Substitutions in a nanobody against a DUF559 domain-containing protein

The target was a DUF559 domain-containing protein from Myxococcota: MARIRRSHLSAIATQLRHAPTFGEAALWEELRSAKLGVTFRRQVPLRGFIVDFYASRARLVVEVDGGYHVERATADARRDRALERAGFRVLRLSEELVVTRREEAVAQVRVALVE

The starting nanobody, numbered sequentially along its chain, was: QVQLVESGGGSVQAGGSLRLSCAASGTIYSIRNMGWFRQAPGKEREGVAALTSSGTSTYYADSVKGRFTVSLDNAKNTVYLQMNSLKPEDTALYYCAATNHISTKLYKPKLYFYWGQGTQVTVSA

Folding the sequences together gives this model.
């Protein structure tokens, strides 16, 4: 994935916050307003990537995956590794989990926040 | 949902070898770590061996280092545990586990959100 300049990345992030996927919107209702005890932000530029959700106090990135795609699989792996090397923890939730088993998705986030 | 199915357990004499397999299926795209845990009667479940899906980090319990090897076949979505030089103390129900949480604490069961049914390993003296 080509590196995107900071100013362009900020504009892309703003645009994405206005057009969330169904899974992202569903999870945000559980994360917003510090409902889990920490503040999450949406579509956050970090280390040249835009992440779905980020809690700075926990250094935790939460991503909602919409499904398998070959190009995305390689990019996702490289992104996860880069974030891990930078000291971020990453939790990936399938959209299916968030939409059909939301309480379980939230429970996984709670575990990830303290670990 | 993620389904994990273990196989390869059984009985063996001390000094013998076994290879456990765990096939993963379902919504496995989000899985980032897989590993093996074991539980002997009357004991707590403990981490045995684990690895990240990228293969860059591995964990082995001190009691199995040098004897057990964990590996991953991404094409088959299958994690393996090669167990050599088996001892009676290795007797336990062995579980495959997987998680979508990237962490350096590969040994902690509570970080693993998906579990197999377990396969028995029995090592006789």
């Amino acid at each position: 994935m080509a590196r995107i300049r900071r100013s362009h990345l900020s504009a892309i992030a703003t645009q994405l916050r206005h057009a969330p996927t169904f899974g992202e919107a569903a999870l945000w209702e559980e994360l917003r307003s510090a409902k889990l005890g920490v503040t999450f932000r949406r579509q956050v530029p970090l280390r040249g990537f835009i992440v779905d959700f980020y809690a700075s106090r926990a250094r935790l990135v939460v991503e909602v995956d919409g499904g398998y795609h070959v190009e995305r699989a390689t990019a996702d792996a490289r992104r996860d590794r880069a974030l891990e090397r930078a000291g971020f923890r990453v939790l990936r939730l399938s959209e299916e989990l968030v939409v059909t088993r939301r309480e379980e998705a939230v429970a996984q986030v709670r575990v990830a926040l303290v670990e | 949902q993620v389904q994990l199915v273990e196989s390869g357990g059984g009985s063996v004499q001390a000094g013998g070898s076994l290879r456990l397999s765990c096939a993963a299926s379902g919504t496995i795209y989000s899985i980032r770590n897989m590993g093996w845990f074991r539980q002997a009667p009357g004991k707590e479940r403990e981490g045995v061996a684990a690895l990240t899906s990228s293969g860059t980090s591995t964990y082995y319990a001190d009691s199995v280092k040098g004897r057990f090897t964990v590996s991953l076949d991404n094409a088959k979505n299958t994690v393996y545990l090669q167990m050599n030089s088996l001892k009676p103390e290795d007797t336990a129900l062995y579980y495959c586990a997987a998680t979508n949480h990237i962490s350096t604490k590969l040994y902690k069961p509570k970080l693993y959100f998906y579990w197999g049914q377990g396969t028995q390993v029995t090592v006789s003296a």

Nothing was measured; all structures and binding outcomes came from computational prediction.

1. Relative to the starting design, Leu111 to Tyr in CDR3 made the nanobody a much poorer predicted binder. The leucine had rested against the target's Glu115. The variant could not be placed reliably, but a bulky ring may have fitted this spot badly.

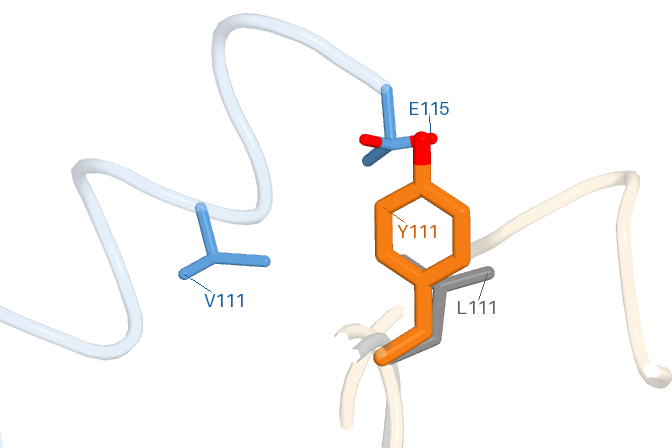
Leu111 to Tyr, overlaid on the earlier pose near target Val111 and Glu115, with the old side chain gray, the new one orange and target residues blue. These views use one predicted model apiece and draw its polar contacts as dashes; some don't hold up in repeat predictions, and the text doesn't count them.

2. Once Asn100 to Val was introduced in CDR3, predicted binding became far weaker, with no dependable pose. The asparagine had hydrogen-bonded to the target's Gln108 and Arg92 backbone, alongside a main-chain bond to Arg92. Valine has no polar side-chain atoms, which probably broke up this network.

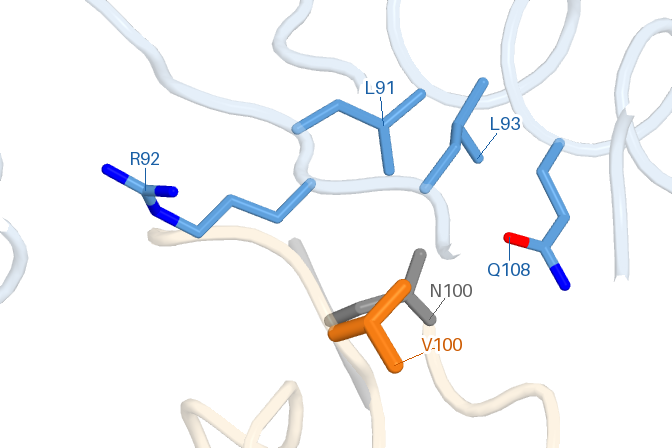
Asn100 to Val, overlaid on the earlier pose near target Arg92 and Gln108.

3. The variant combining Leu111 to His and Tyr114 to Leu in CDR3 was expected to bind far more weakly than the current lead. Its placement was uncertain. Either altering the contact with target Glu115 or removing the tyrosine that hydrogen-bonded to target Gln108 could have been responsible.

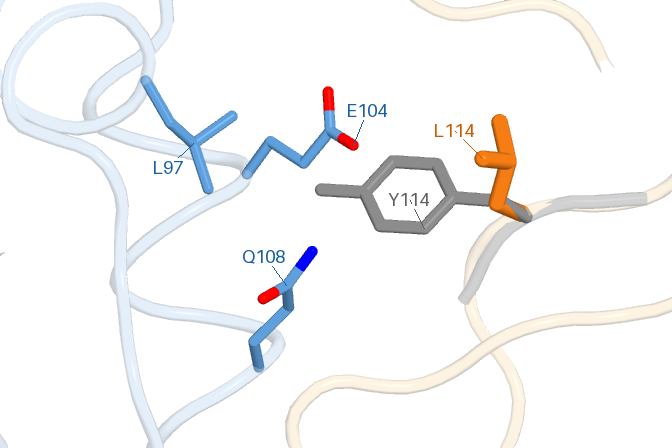
Tyr114 to Leu, overlaid on the earlier pose near target Glu104 and Gln108.

4. Tyr29 to Ser in CDR1 was predicted to reduce affinity. The ring had lain against the target's Asp65, Gly67 and Tyr68. Serine offered far less surface, but without a trustworthy pose the cause remained open.

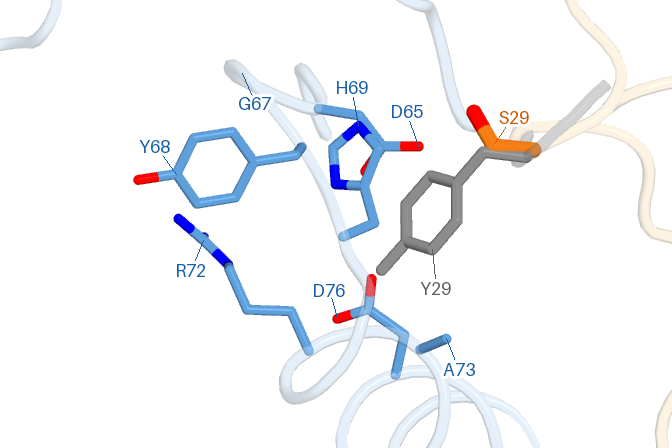
Tyr29 to Ser near target Asp65, Gly67 and Tyr68.

5. The computed verdict on Ser30 to Thr in CDR1 was improved binding. Serine had hydrogen-bonded to target Asp65 and touched Arg92; threonine met target Ser94 instead, and the binder's Tyr29 lost contact with Asp65. The added methyl group may have given a snugger fit. This variant became the current lead.

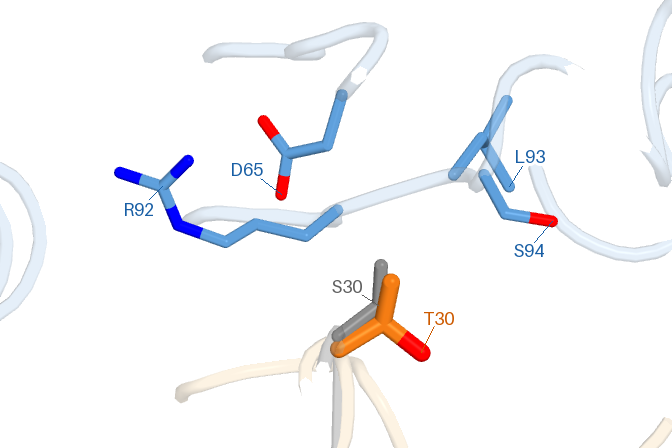
Ser30 to Thr near target Asp65, Arg92 and Ser94.

6. Relative to the current lead, Phe113 to Ile in CDR3 gave a much poorer predicted binder. The phenyl ring had covered the target's Leu91, Gln108 and Val111. No convincing complex emerged with isoleucine, suggesting that this largely hydrophobic patch needed a broad, flat side chain.

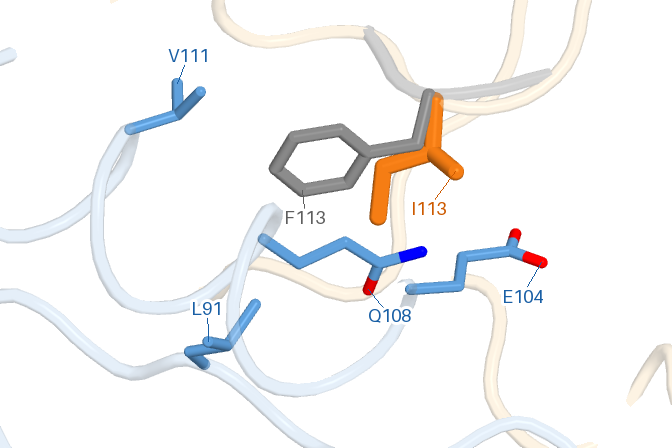
Phe113 to Ile, overlaid on the earlier pose near target Leu91, Gln108 and Val111.

7. With Ser54 to Thr introduced in CDR2, the nanobody became a tighter binder in the model. Neither residue touched the target consistently, so the contacts did not explain the gain. Thr54 joined Thr30 in the current lead.

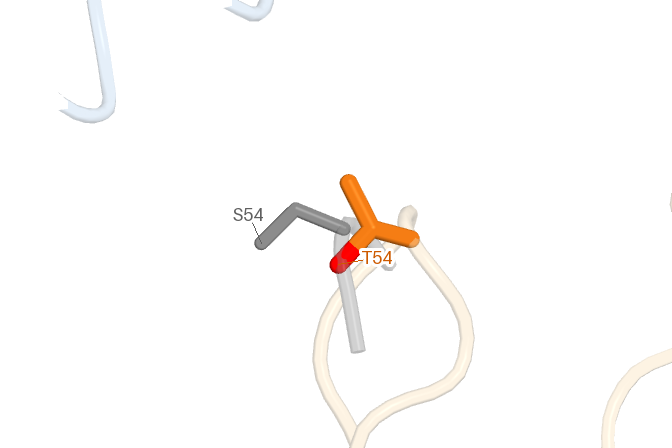
Ser54 to Thr, with no target residue close enough to be drawn.

8. Ser103 to Asp together with Leu111 to Trp, both in CDR3, was expected to weaken binding greatly. The serine had only grazed target Glu115, while the leucine leaned on it. The variant's pose was unresolved; charge repulsion from aspartate and crowding by tryptophan were both plausible causes.

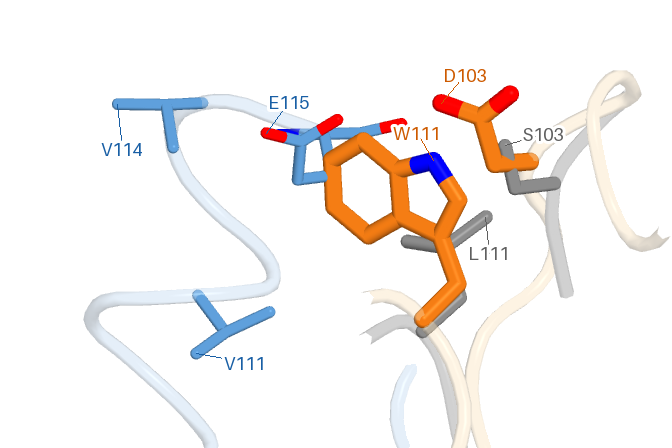
Ser103 to Asp and Leu111 to Trp, overlaid on the earlier pose near target Val111 and Glu115.

9. Pairing Arg32 to Tyr in CDR1 with His101 to Glu in CDR3 was strongly affinity-reducing in the prediction, and left the binder's position in doubt. The arginine had formed a salt bridge with target Asp80, which tyrosine could not replace. The histidine had touched target Arg89 and Ala112 and hydrogen-bonded to the Val90 backbone, so glutamate may have put a charge in partly nonpolar surroundings. The two effects could not be separated.

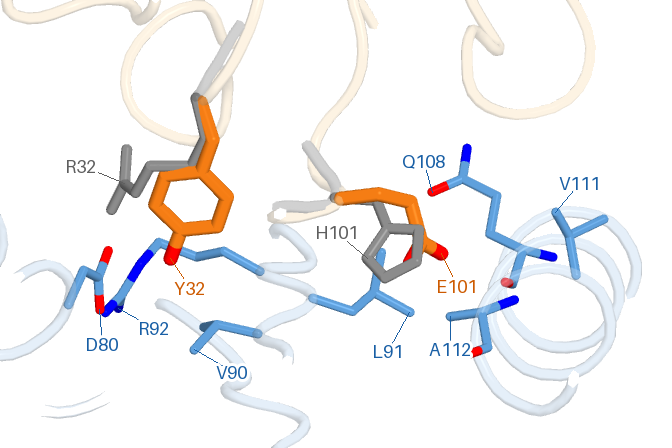
Arg32 to Tyr and His101 to Glu, overlaid on the earlier pose near target Asp80, Val90 and Ala112.

10. For Thr27 to Ser in CDR1 with Tyr114 to Phe in CDR3, the modelled verdict was sharply reduced binding. Thr27 had touched target Ser94, and Tyr114 had hydrogen-bonded to target Gln108. The pair removed just a methyl and a hydroxyl, yet no reliable pose remained. The lost hydrogen bond was a reasonable suspect, though it was not isolated.

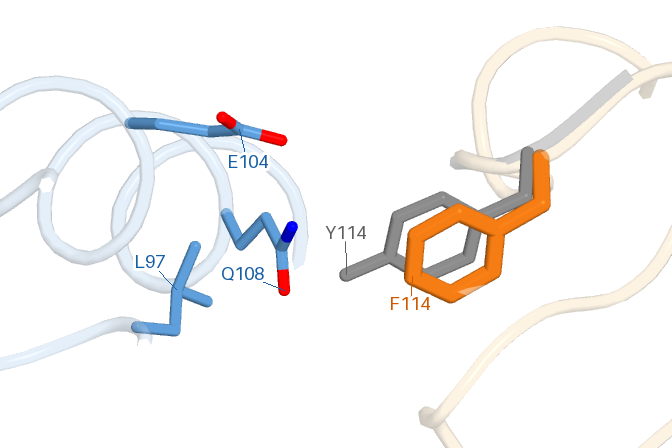
Tyr114 to Phe near target Leu97, Glu104 and Gln108.

11. Ile102 to Leu in CDR3 made the nanobody a roughly equivalent predicted binder. Leucine kept the contacts with target Asp80 and Glu84 and the main-chain hydrogen bond to Val90, which may explain the tolerance. Packing against Val90 was lost, as was a salt bridge from binder Lys110 to target Glu115. The current lead kept isoleucine.

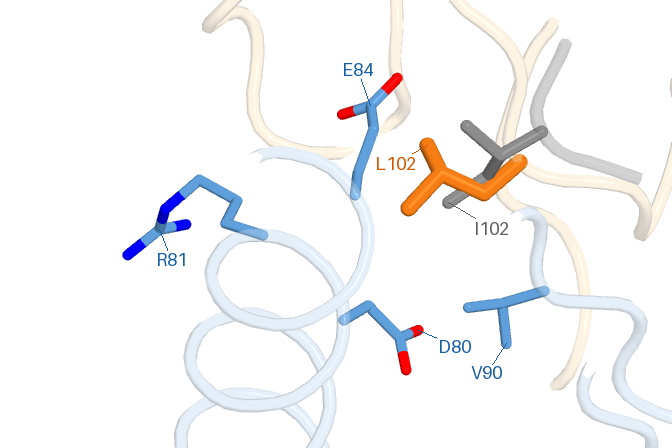
Ile102 to Leu near target Asp80, Glu84 and Val90.

12. Once Asn100 to Tyr and Tyr114 to Gln were introduced in CDR3, the nanobody became a far weaker predicted binder that could not be docked with confidence. Both original residues had hydrogen-bonded to target Gln108, and Asn100 also to the Arg92 backbone. The replacements were polar, but perhaps had the wrong reach for those bonds.

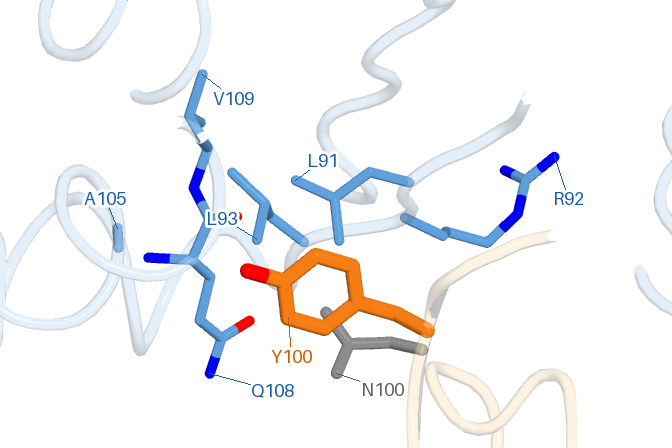
Asn100 to Tyr, overlaid on the earlier pose near target Arg92 and Gln108.

13. The His101 to Leu variant in CDR3 was expected to bind much more tightly than the current lead. It gave up histidine's contact with target Arg89 and hydrogen bond to the Val90 backbone, and nestled against Leu91 and Ala112. Binder Gln1 also lost touch with target Leu97. A better hydrophobic match apparently outweighed these losses, and Leu101 was carried forward.

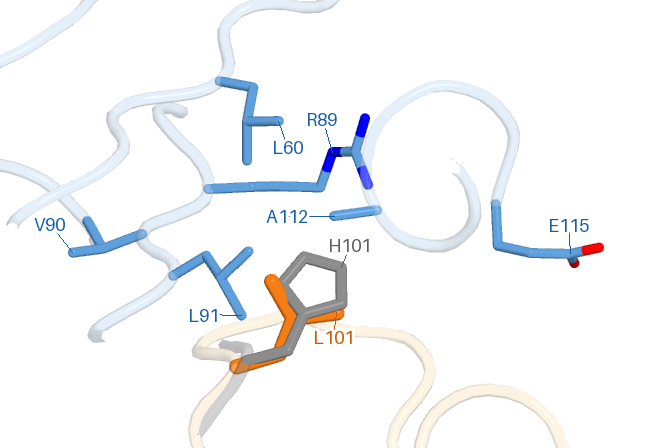
His101 to Leu near target Arg89, Val90, Leu91 and Ala112.

14. Tyr29 to Asn in CDR1 was about affinity-neutral in the model. Tyrosine had touched the target's Gly67, Tyr68 and Ser94, whereas asparagine made no lasting contact. The ring therefore seemed dispensable in this background, and the contacts did not explain why serine had fared worse earlier. The current lead retained Tyr29.

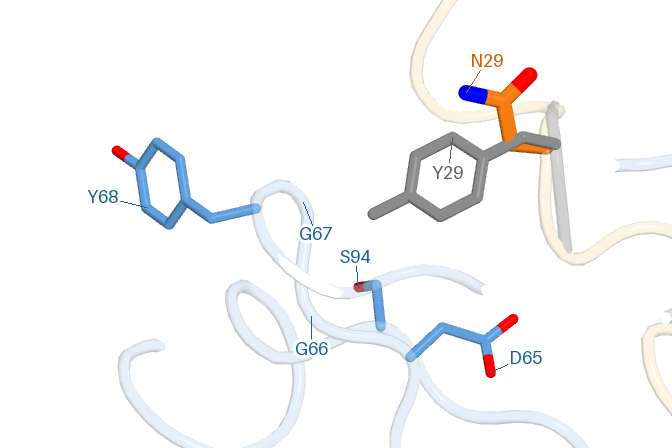
Tyr29 to Asn near target Gly67, Tyr68 and Ser94.

15. The predicted verdict on Arg32 to His in CDR1 with Tyr114 to Pro in CDR3 was greatly reduced binding, with no settled pose. Histidine, shorter and mostly uncharged, was unlikely to keep the salt bridge to target Asp80. Proline could not supply tyrosine's hydrogen bond to target Gln108 and may have distorted the loop. Either could have caused the loss.

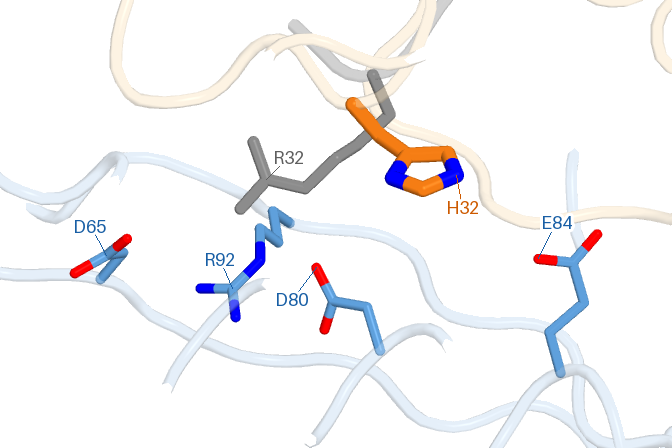
Arg32 to His near target Asp80 and Arg92.

16. Relative to the current lead, Thr56 to Val in CDR2 with Ile102 to Leu in CDR3 gave a better predicted binder. Thr56 had made no persistent contact, but valine lay against the target's helical Arg81, Glu84 and Arg85, presumably along their hydrocarbon stems. Binder Thr52 gained a hydrogen bond to Glu84, and Thr54 met Asp80. Leu102 preserved isoleucine's contacts. Its earlier neutrality pointed toward Val56 as the source of the gain, although Val56 was never tried alone. Both substitutions were kept.

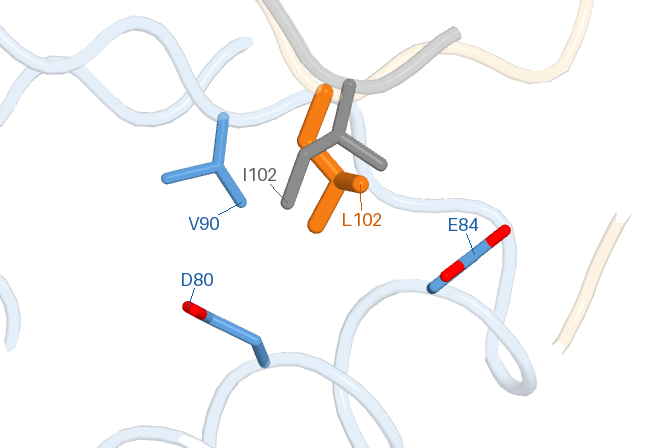
Ile102 to Leu near target Asp80, Glu84 and Val90.

The best design carried Ser30 to Thr, Ser54 to Thr, Thr56 to Val, His101 to Leu and Ile102 to Leu, and was predicted to bind far better than the start: QVQLVESGGGSVQAGGSLRLSCAASGTIYTIRNMGWFRQAPGKEREGVAALTSTGVSTYYADSVKGRFTVSLDNAKNTVYLQMNSLKPEDTALYYCAATNLLSTKLYKPKLYFYWGQGTQVTVSA

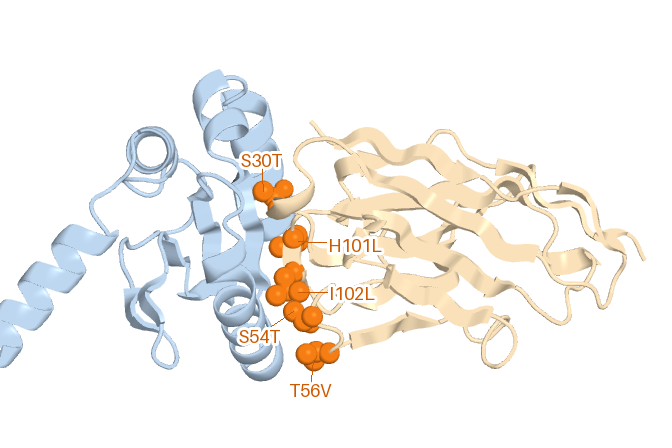
The final complex, with the target pale blue, the binder pale orange and the substituted side chains as orange spheres.

The predictions favored a CDR3 anchored along the target's Val90 to Arg92 strand. On the binder, that meant asparagine at 100 for hydrogen bonds to target Arg92 and Gln108, leucine at 101 against Leu91 and Ala112, and leucine or isoleucine at 102 beside Asp80 and Glu84. Phe113 covered target Gln108 and Val111, and Leu111 met Glu115.

Outside CDR3, the model preferred threonine at binder positions 30 and 54 and, less certainly, valine at 56. In the final complex, binder Thr52, Thr54 and Ser57 all hydrogen-bonded to target Glu84. Position 29 tolerated asparagine as well as tyrosine.

The predictions argued against rings at binder position 111, isoleucine at 113, and replacing Asn100. They also favored keeping Arg32 for its salt bridge to target Asp80 and Tyr114 for its hydrogen bond to Gln108, though these two were only ever changed alongside another residue.